User: Which surface does this nanobody cover on its target, a HicB family antitoxin from a Lysobacter type II toxin-antitoxin system?

Target: MSAGYFAFVRRDESRRYVATLPDFPGSRVEAERLSDLAEAVRVLMREHAAEGGWPASTRLEKLPRQLEDHDGYWLMVEVGPPV

Starting binder: QLQLQESGPGLVKPSETLSLTCTVSGGSIISRGYIWGWIRQPPGKGLEWIGHILDSGAIAYNPSLENRVTISVDTSKNQFSLKLSSVTAADTAVYYCARAPEEDEDLLQPDYRGQGTLVTVSS

Modelled complex:
């Protein structure tokens, strides 16, 4: 039952973390620490799912192509109950 | 004193899965503000980041390694693991587990690193 989704993470010039999620269109989260970003992503996913259900998760190899390592990285965030 | 030790087979056949475990002593892998993970150095090349784990349980992956990487944590054993599927000769490298402040994001400037273990992919 648990699902994992990828967030694309980058840092802005203020060292804040910014995440966007391809499987949740229009999503954007910010946090000052990376661990806080991961929790904010979980909250966003649960809020979206409460309105419209859980979207299909996109596997890492199918994610939109990003510029090389300079633009950021993918963060896998699980959102279901522990197994 | 914090120490990290890699363990696992040094020889892996092509198309199989590379599997390594990092055992941490002298500190906890659930350390606020730090990332823990894997880097590697192929012969004659520079270090390459593979992926890392946050204290929140989220896992970051290098997009250039596509969907071949799995990283997991066993907090009861104070260990974390790497699996790299579908290996080829290009995956031959010295593999290191490491810790760094979360601001470094790619483990290339770790404050603690294991001694490294050579994994050779060969028939």
């Amino acid at each position: 039952m648990s699902a994992g989704y990828f967030a694309f993470v980058r840092r802005d010039e203020s060292r804040r973390y910014v995440a966007t999620l391809p499987d949740f269109p229009g999503s954007r989260v910010e946090a000052e620490r990376l661990s806080d970003l991961a929790e904010a992503v979980r909250v966003l996913m649960r809020e979206h799912a409460a309105e419209g259900g859980w979207p299909a998760s996109t596997r890492l190899e199918k994610l939109p192509r990003q510029l090389e390592d300079h633009d950021g990285y993918w963060l896998m965030v699980e959102v279901g109950p522990p197994v | 004193q914090l120490q990290l030790q890699e363990s696992g087979p040094g020889l892996v056949k092509p198309s199989e899965t590379l599997s390594l475990t990092c055992t941490v002593s002298g500190g906890s892998i659930i350390s606020r503000g730090y990332i823990w993970g894997w880097i590697r150095q192929p012969p004659g090349k520079g270090l390459e980041w593979i992926g890392h784990i946050l204290d929140s349980g989220a896992i970051a992956y290098n997009p250039s390694l596509e969907n071949r990487v799995t990283i997991s944590v066993d907090t009861s054993k104070n260990q974390f693991s790497l699996k790299l599927s579908s290996v080829t000769a290009a995956d031959t490298a010295v593999y290191y587990c490491a810790r760094a402040p979360e601001e470094d994001e790619d483990l290339l400037q770790p404050d603690y690193r294991g001694q490294g273990t050579l994994v050779t992919v060969s028939s």

Advisor: The surface in question combines β-strands, rich in aromatic and aliphatic side chains, with neighbouring helices and loops. All structures and binding outcomes here are computer predictions, not measurements. Numbering runs sequentially along each chain, without an antibody scheme, and mutations are always in the binder.

User: The starting binder has no reliable pose, so A58 and A60 in CDR2 have no known partners. If I introduce A58F/A60V, does binding go down?

Advisor: Yes, predicted binding drops. The variant also lacks a reliable pose, and neither mutation can be blamed individually.

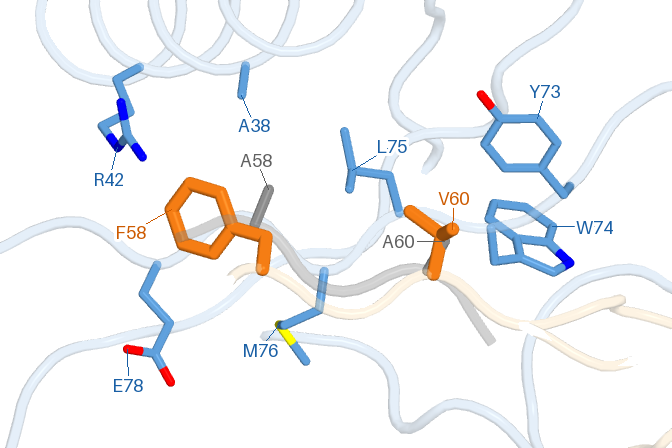
A58F/A60V near target Y73, W74, L75 and M76, with old side chains gray, new ones orange and target residues blue. Here and below, any dashes link polar atoms that lie close in one sampled model; the text goes by what most predictions agree on, which may be fewer bonds.

User: Rate I59Y, at the CDR2 position between those two, also without defined contacts.

Advisor: Harmful, most likely. With tyrosine the model still cannot place the binder confidently, so the cause is unclear.

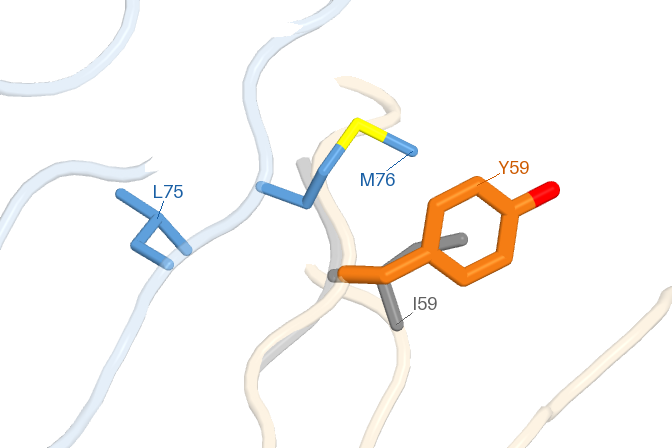
I59Y beside target L75 and M76.

User: Should A60Y/Y61L, in the same unplaced stretch, be avoided?

Advisor: Yes, computed binding drops. Shifting the aromatic ring one position earlier yields no dependable interface to interpret.

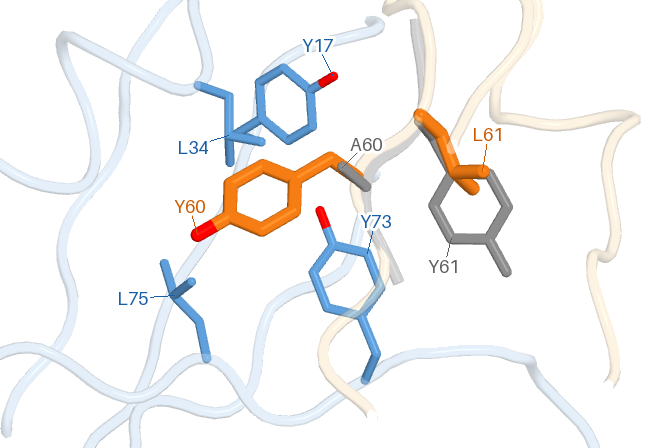
A60Y/Y61L near target Y17, L34, Y73 and L75, with the old binder laid onto the new pose.

User: Binder S56 in CDR2 has no established partner either. Does binding go down with S56F?

Advisor: No, it is predicted to hold about steady. The pose stays uncertain, and the starting design remains the template, the best design so far.

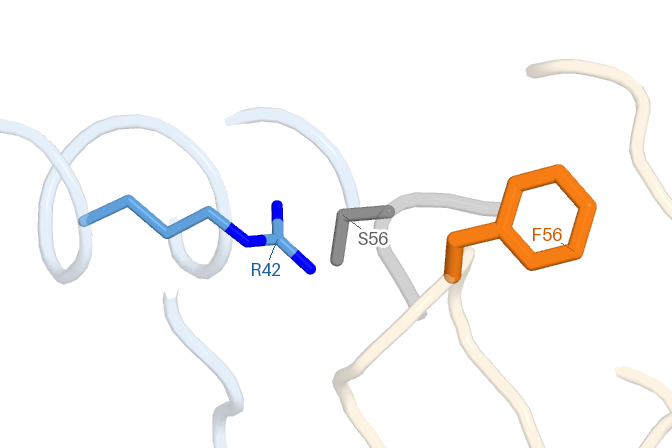
S56F near target R42, with the old binder superimposed on the new pose.

User: How would you rate A58S, adding a hydroxyl to that unplaced alanine?

Advisor: Probably harmful to predicted binding. Again there are no trustworthy contacts to explain why.

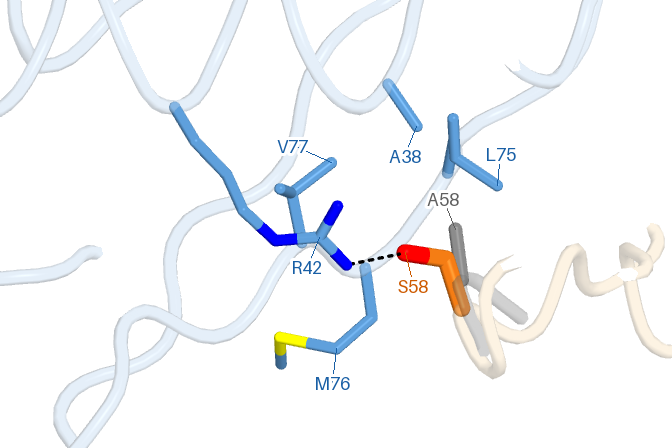
A58S near target L75, M76 and V77.

User: Should I avoid A60G, which strips the methyl from the other alanine?

Advisor: No, it greatly boosts predicted binding and becomes the template. The binder now adopts a clear pose, with its G60 just grazing target strand residues Y73, W74 and L75. Removing the side chain probably lets CDR2 come close enough to pair backbones with that strand.

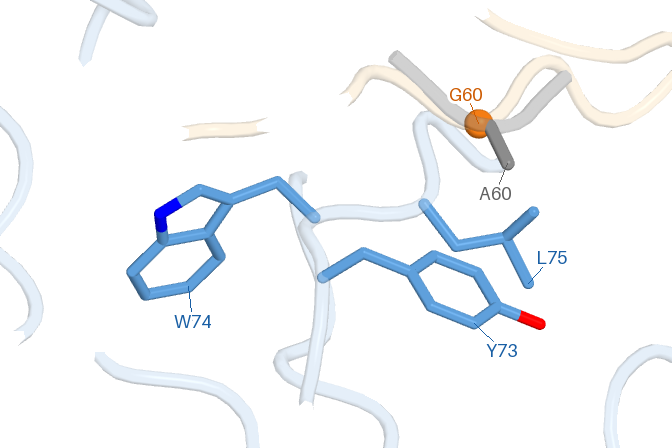
A60G against target Y73, W74 and L75.

User: In this template, CDR3's E105 hydrogen-bonds to target Y17 and rests against Y17, L34 and Y73. If I introduce E105D, does binding fall?

Advisor: Yes, it falls sharply in the prediction, and the pose becomes unreliable. Aspartate keeps the charge on a shorter side chain, so negative charge alone seems insufficient here.

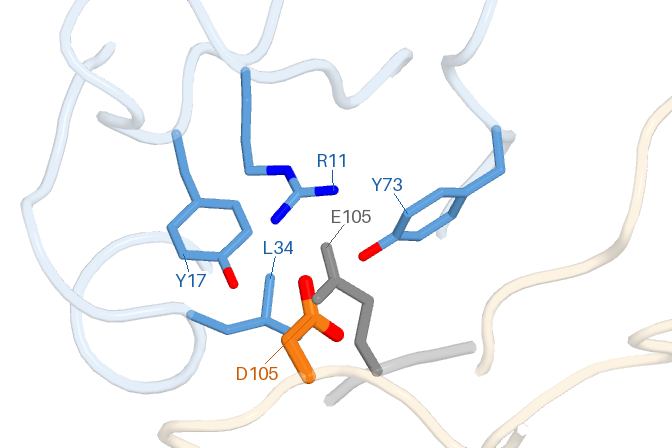
E105D near target R11, Y17, L34 and Y73, with the variant laid onto the earlier pose.

User: Rate D104Y, at a CDR3 residue with no lasting target contact.

Advisor: Very harmful, most likely. The tyrosine finds no steady partner either. Binder H52 gains a hydrogen bond to target Y73, but binder E102 loses its salt bridge to target R33, and binder E105 its packing against target Y73. The mutation may reshape CDR3 and displace its neighbours.

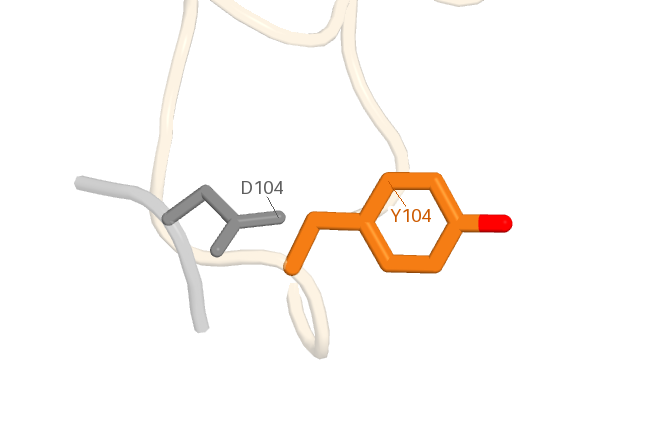
D104Y, with no target residue close enough to draw.

User: W36 in CDR1 also makes no consistent target contact. Should W36V be avoided?

Advisor: No, it improves modelled binding and joins A60G in the template. Valine stays off the target too, but binder E103 gains a backbone hydrogen bond to target R11. A smaller residue may let CDR3 settle differently.

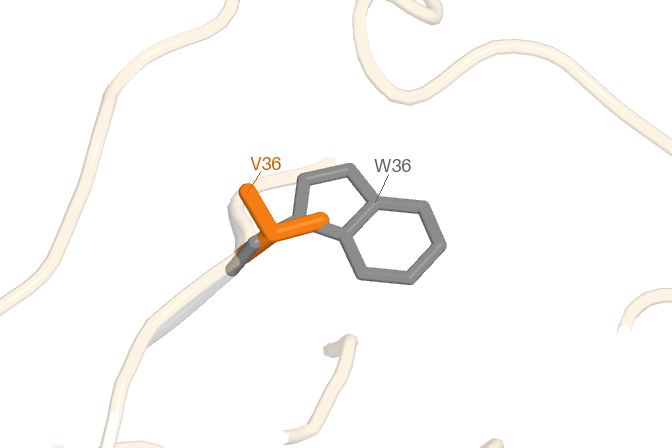
W36V, with no target residue near enough to show.

User: Binder G60 only brushes target Y73, W74 and L75. Does binding go down with G60I?

Advisor: Yes, predicted binding drops steeply, and no convincing pose remains. A branched side chain probably holds the two backbones apart. Light contact need not mean there is space to fill.

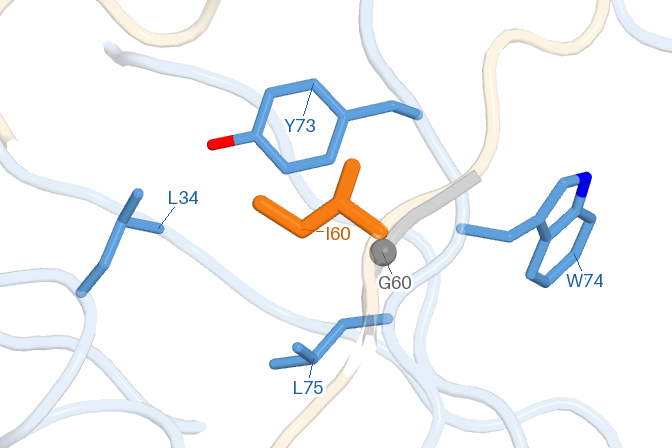
G60I near target L34, Y73, W74 and L75.

User: Rate I30L/E105P. I30 in CDR1 has no steady contact, while binder E105 now forms a salt bridge to target R11 alongside its contacts with Y17, L34 and Y73.

Advisor: Beneficial, most likely, and both mutations enter the template. Binder L30 stays off the target, and P105 packs against target L34 alone. Binder H52 gains a hydrogen bond to target Y73, while binder E103 loses its bond to target R11. Proline may stiffen CDR3 enough to offset the lost polar contacts, though neither mutation is tested alone.

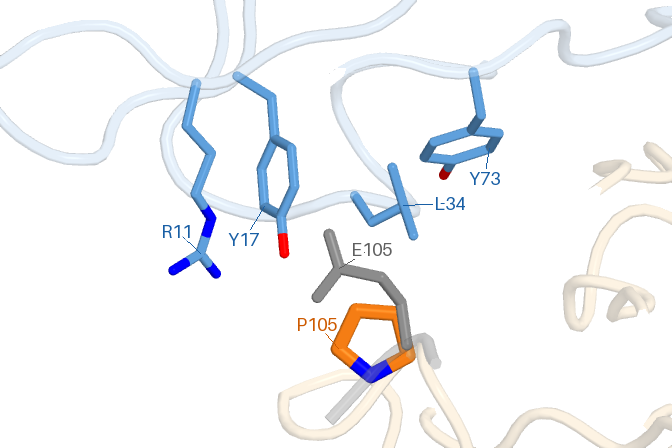
E105P near target R11, Y17, L34 and Y73.

User: H52 in CDR2 now both touches and hydrogen-bonds to target Y73. Should H52F be avoided?

Advisor: Yes, binding is expected to drop. Phenylalanine contacts target L34, Y73 and L75 but cannot make the hydrogen bond. Binder L54 and A58 also lose their packing against target L75 and V77, respectively, suggesting that the larger ring disturbs the surrounding fit.

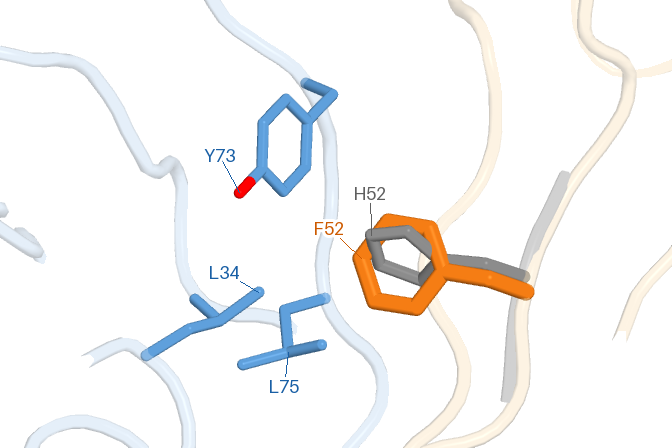
H52F among target L34, Y73 and L75.

User: Binder P105 leans on target L34. If I introduce P105H, does binding go down?

Advisor: Yes, computed binding drops a long way. Histidine restores a hydrogen bond to target Y17 but gives up the L34 contact. Both glutamate and proline touch that leucine, so this packing, or the loop shape behind it, may matter more than the bond.

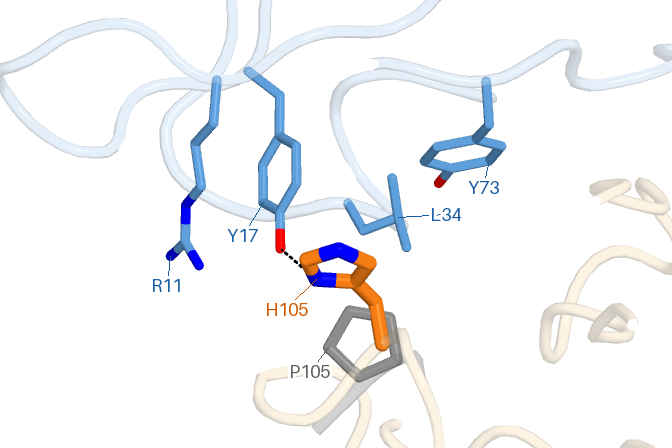
P105H near target R11, Y17, L34 and Y73.

User: Rate L54K, where the CDR2 leucine lies against target L34 and L75.

Advisor: Severely harmful, by the prediction. The binder loses its defined pose, plausibly because burying a charge between two leucines is costly.

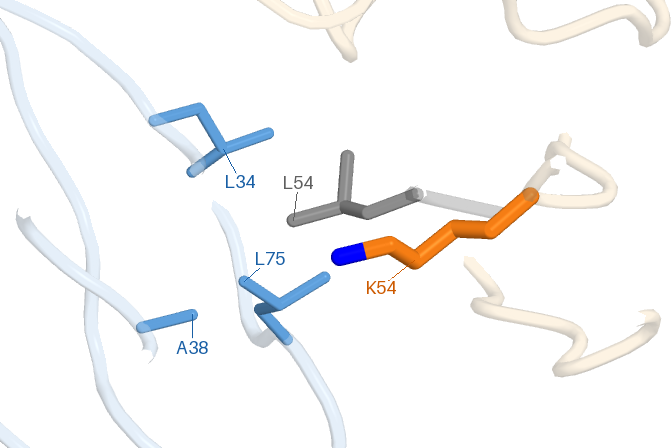
L54K near target L34, A38 and L75.

User: Y61 in CDR2 contacts target F6 and L60, and its backbone hydrogen-bonds to that of target W74. Should Y61L alone be avoided?

Advisor: Not necessarily; it is predicted to be neutral, and the template keeps tyrosine. Leucine loses the packing but retains the backbone bond, which seems to be the more important contribution.

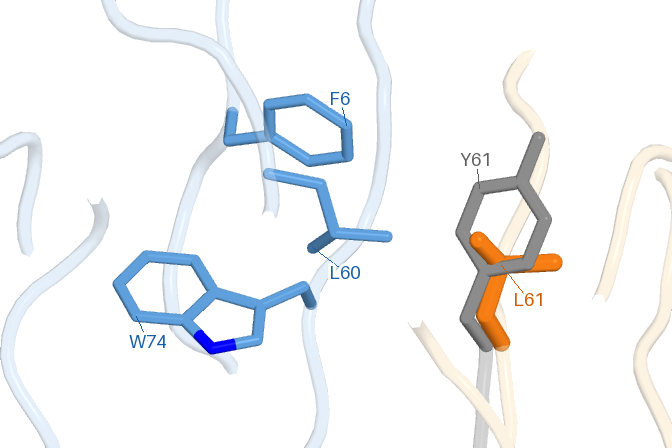
Y61L beside target F6, L60 and W74.

User: E102 in CDR3 packs against target R33, forms a salt bridge with it, and hydrogen-bonds to the side chain and backbone of target S35. Does E102D lower binding?

Advisor: Yes, modelled binding drops. Aspartate keeps the salt bridge and the bond to the serine side chain, but loses the packing and the bond to the backbone. Glutamate's extra methylene probably supplies the reach for both.

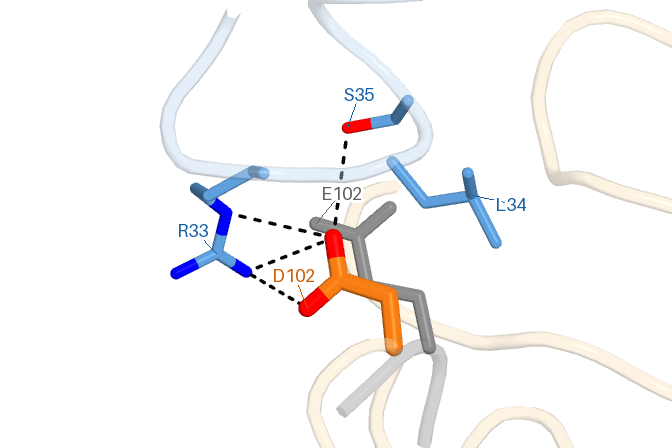
E102D beside target R33, L34 and S35.

User: Rate G60Y/E102Y, replacing both the glycine beside the target strand and that glutamate.

Advisor: Very harmful, most likely, with no credible pose left. Crowding at the strand and loss of the salt bridge could each contribute, but this variant cannot separate them.

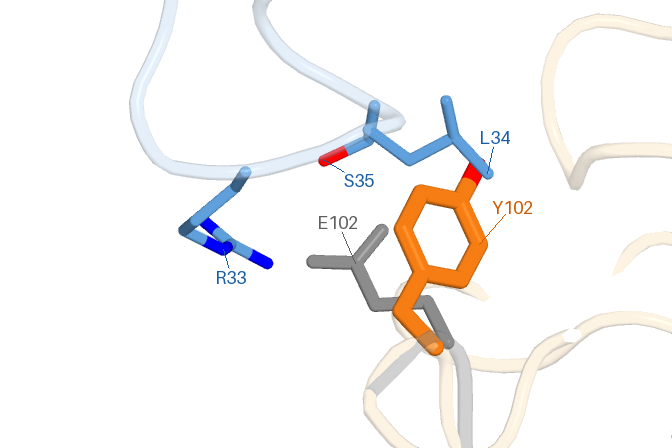
E102Y near target R33, L34 and S35, with the variant overlaid on the earlier pose.

User: Should G60Y be avoided on its own, where glycine skims target Y73, W74 and L75?

Advisor: Yes, predicted binding plunges and the pose is again unresolved. This mutation suffices for a large loss even with binder E102 intact. Like isoleucine, tyrosine appears too bulky here.

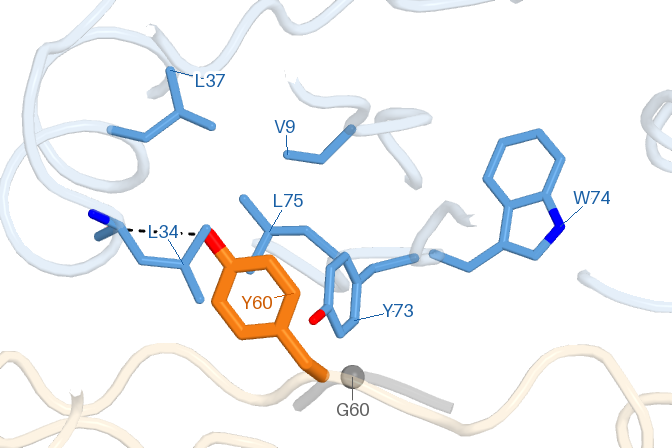
G60Y near target L34, Y73, W74 and L75.

User: Binder I59 shares a backbone hydrogen bond with target M76. If I introduce I59W, does binding go down?

Advisor: No, it holds roughly steady in the model, so the template is unchanged. Tryptophan keeps the bond and adds packing against target F6 and M76, while binder Y61 shifts from target F6 to W74. The rings may simply be trading contacts.

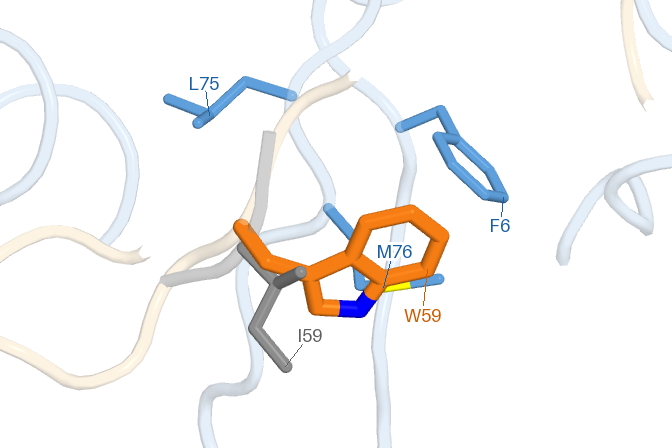
I59W near target F6, L75 and M76.

User: Which design comes out best overall?

Advisor: The template carrying I30L/W36V/A60G/E105P, which has a confidently modelled interface and far better predicted binding than the start.

Final binder: QLQLQESGPGLVKPSETLSLTCTVSGGSILSRGYIVGWIRQPPGKGLEWIGHILDSGAIGYNPSLENRVTISVDTSKNQFSLKLSSVTAADTAVYYCARAPEEDPDLLQPDYRGQGTLVTVSS

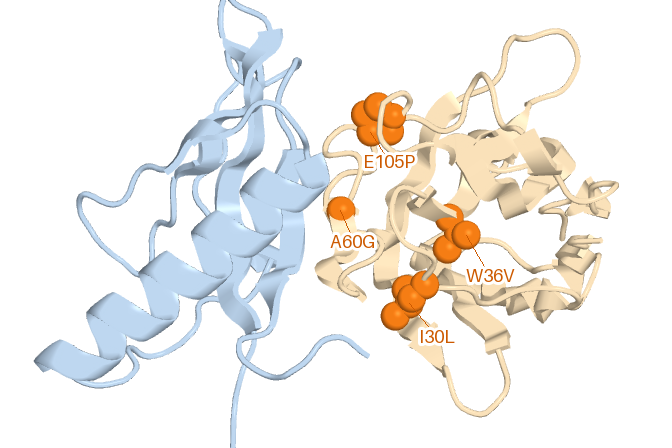
The final complex, with the target pale blue, the binder pale orange and side chains that differ from the start as orange spheres.

User: What does this target want from a binder?

Advisor: The predictions favor a CDR2 lying tightly along the target strand, with binder positions 59 and 61 bonding backbone to backbone with target M76 and W74. Those two tolerate some side-chain change, but position 60 between them favors glycine over every alternative tried.

Around that pairing, they favor hydrophobic binder L54 against target L34 and L75, and a hydrogen-bonding histidine at binder 52 facing target Y73. Binder A58 covers target L75 and V77. From the framework, W49 and P63 meet target Y73, and N67 meets target L60 and E61, though no variant tests their importance.

In CDR3, they favor a full-length glutamate at 102 for target R33 and S35, and a residue at 105 that packs against target L34, as proline does. Positions without direct contact count too: valine is preferred to tryptophan at binder 36, and aspartate to tyrosine at 104.

In the binder, the predictions argue against bulk at 60, lysine at 54, phenylalanine at 52, a shorter acid at 102, and aspartate or histidine at 105.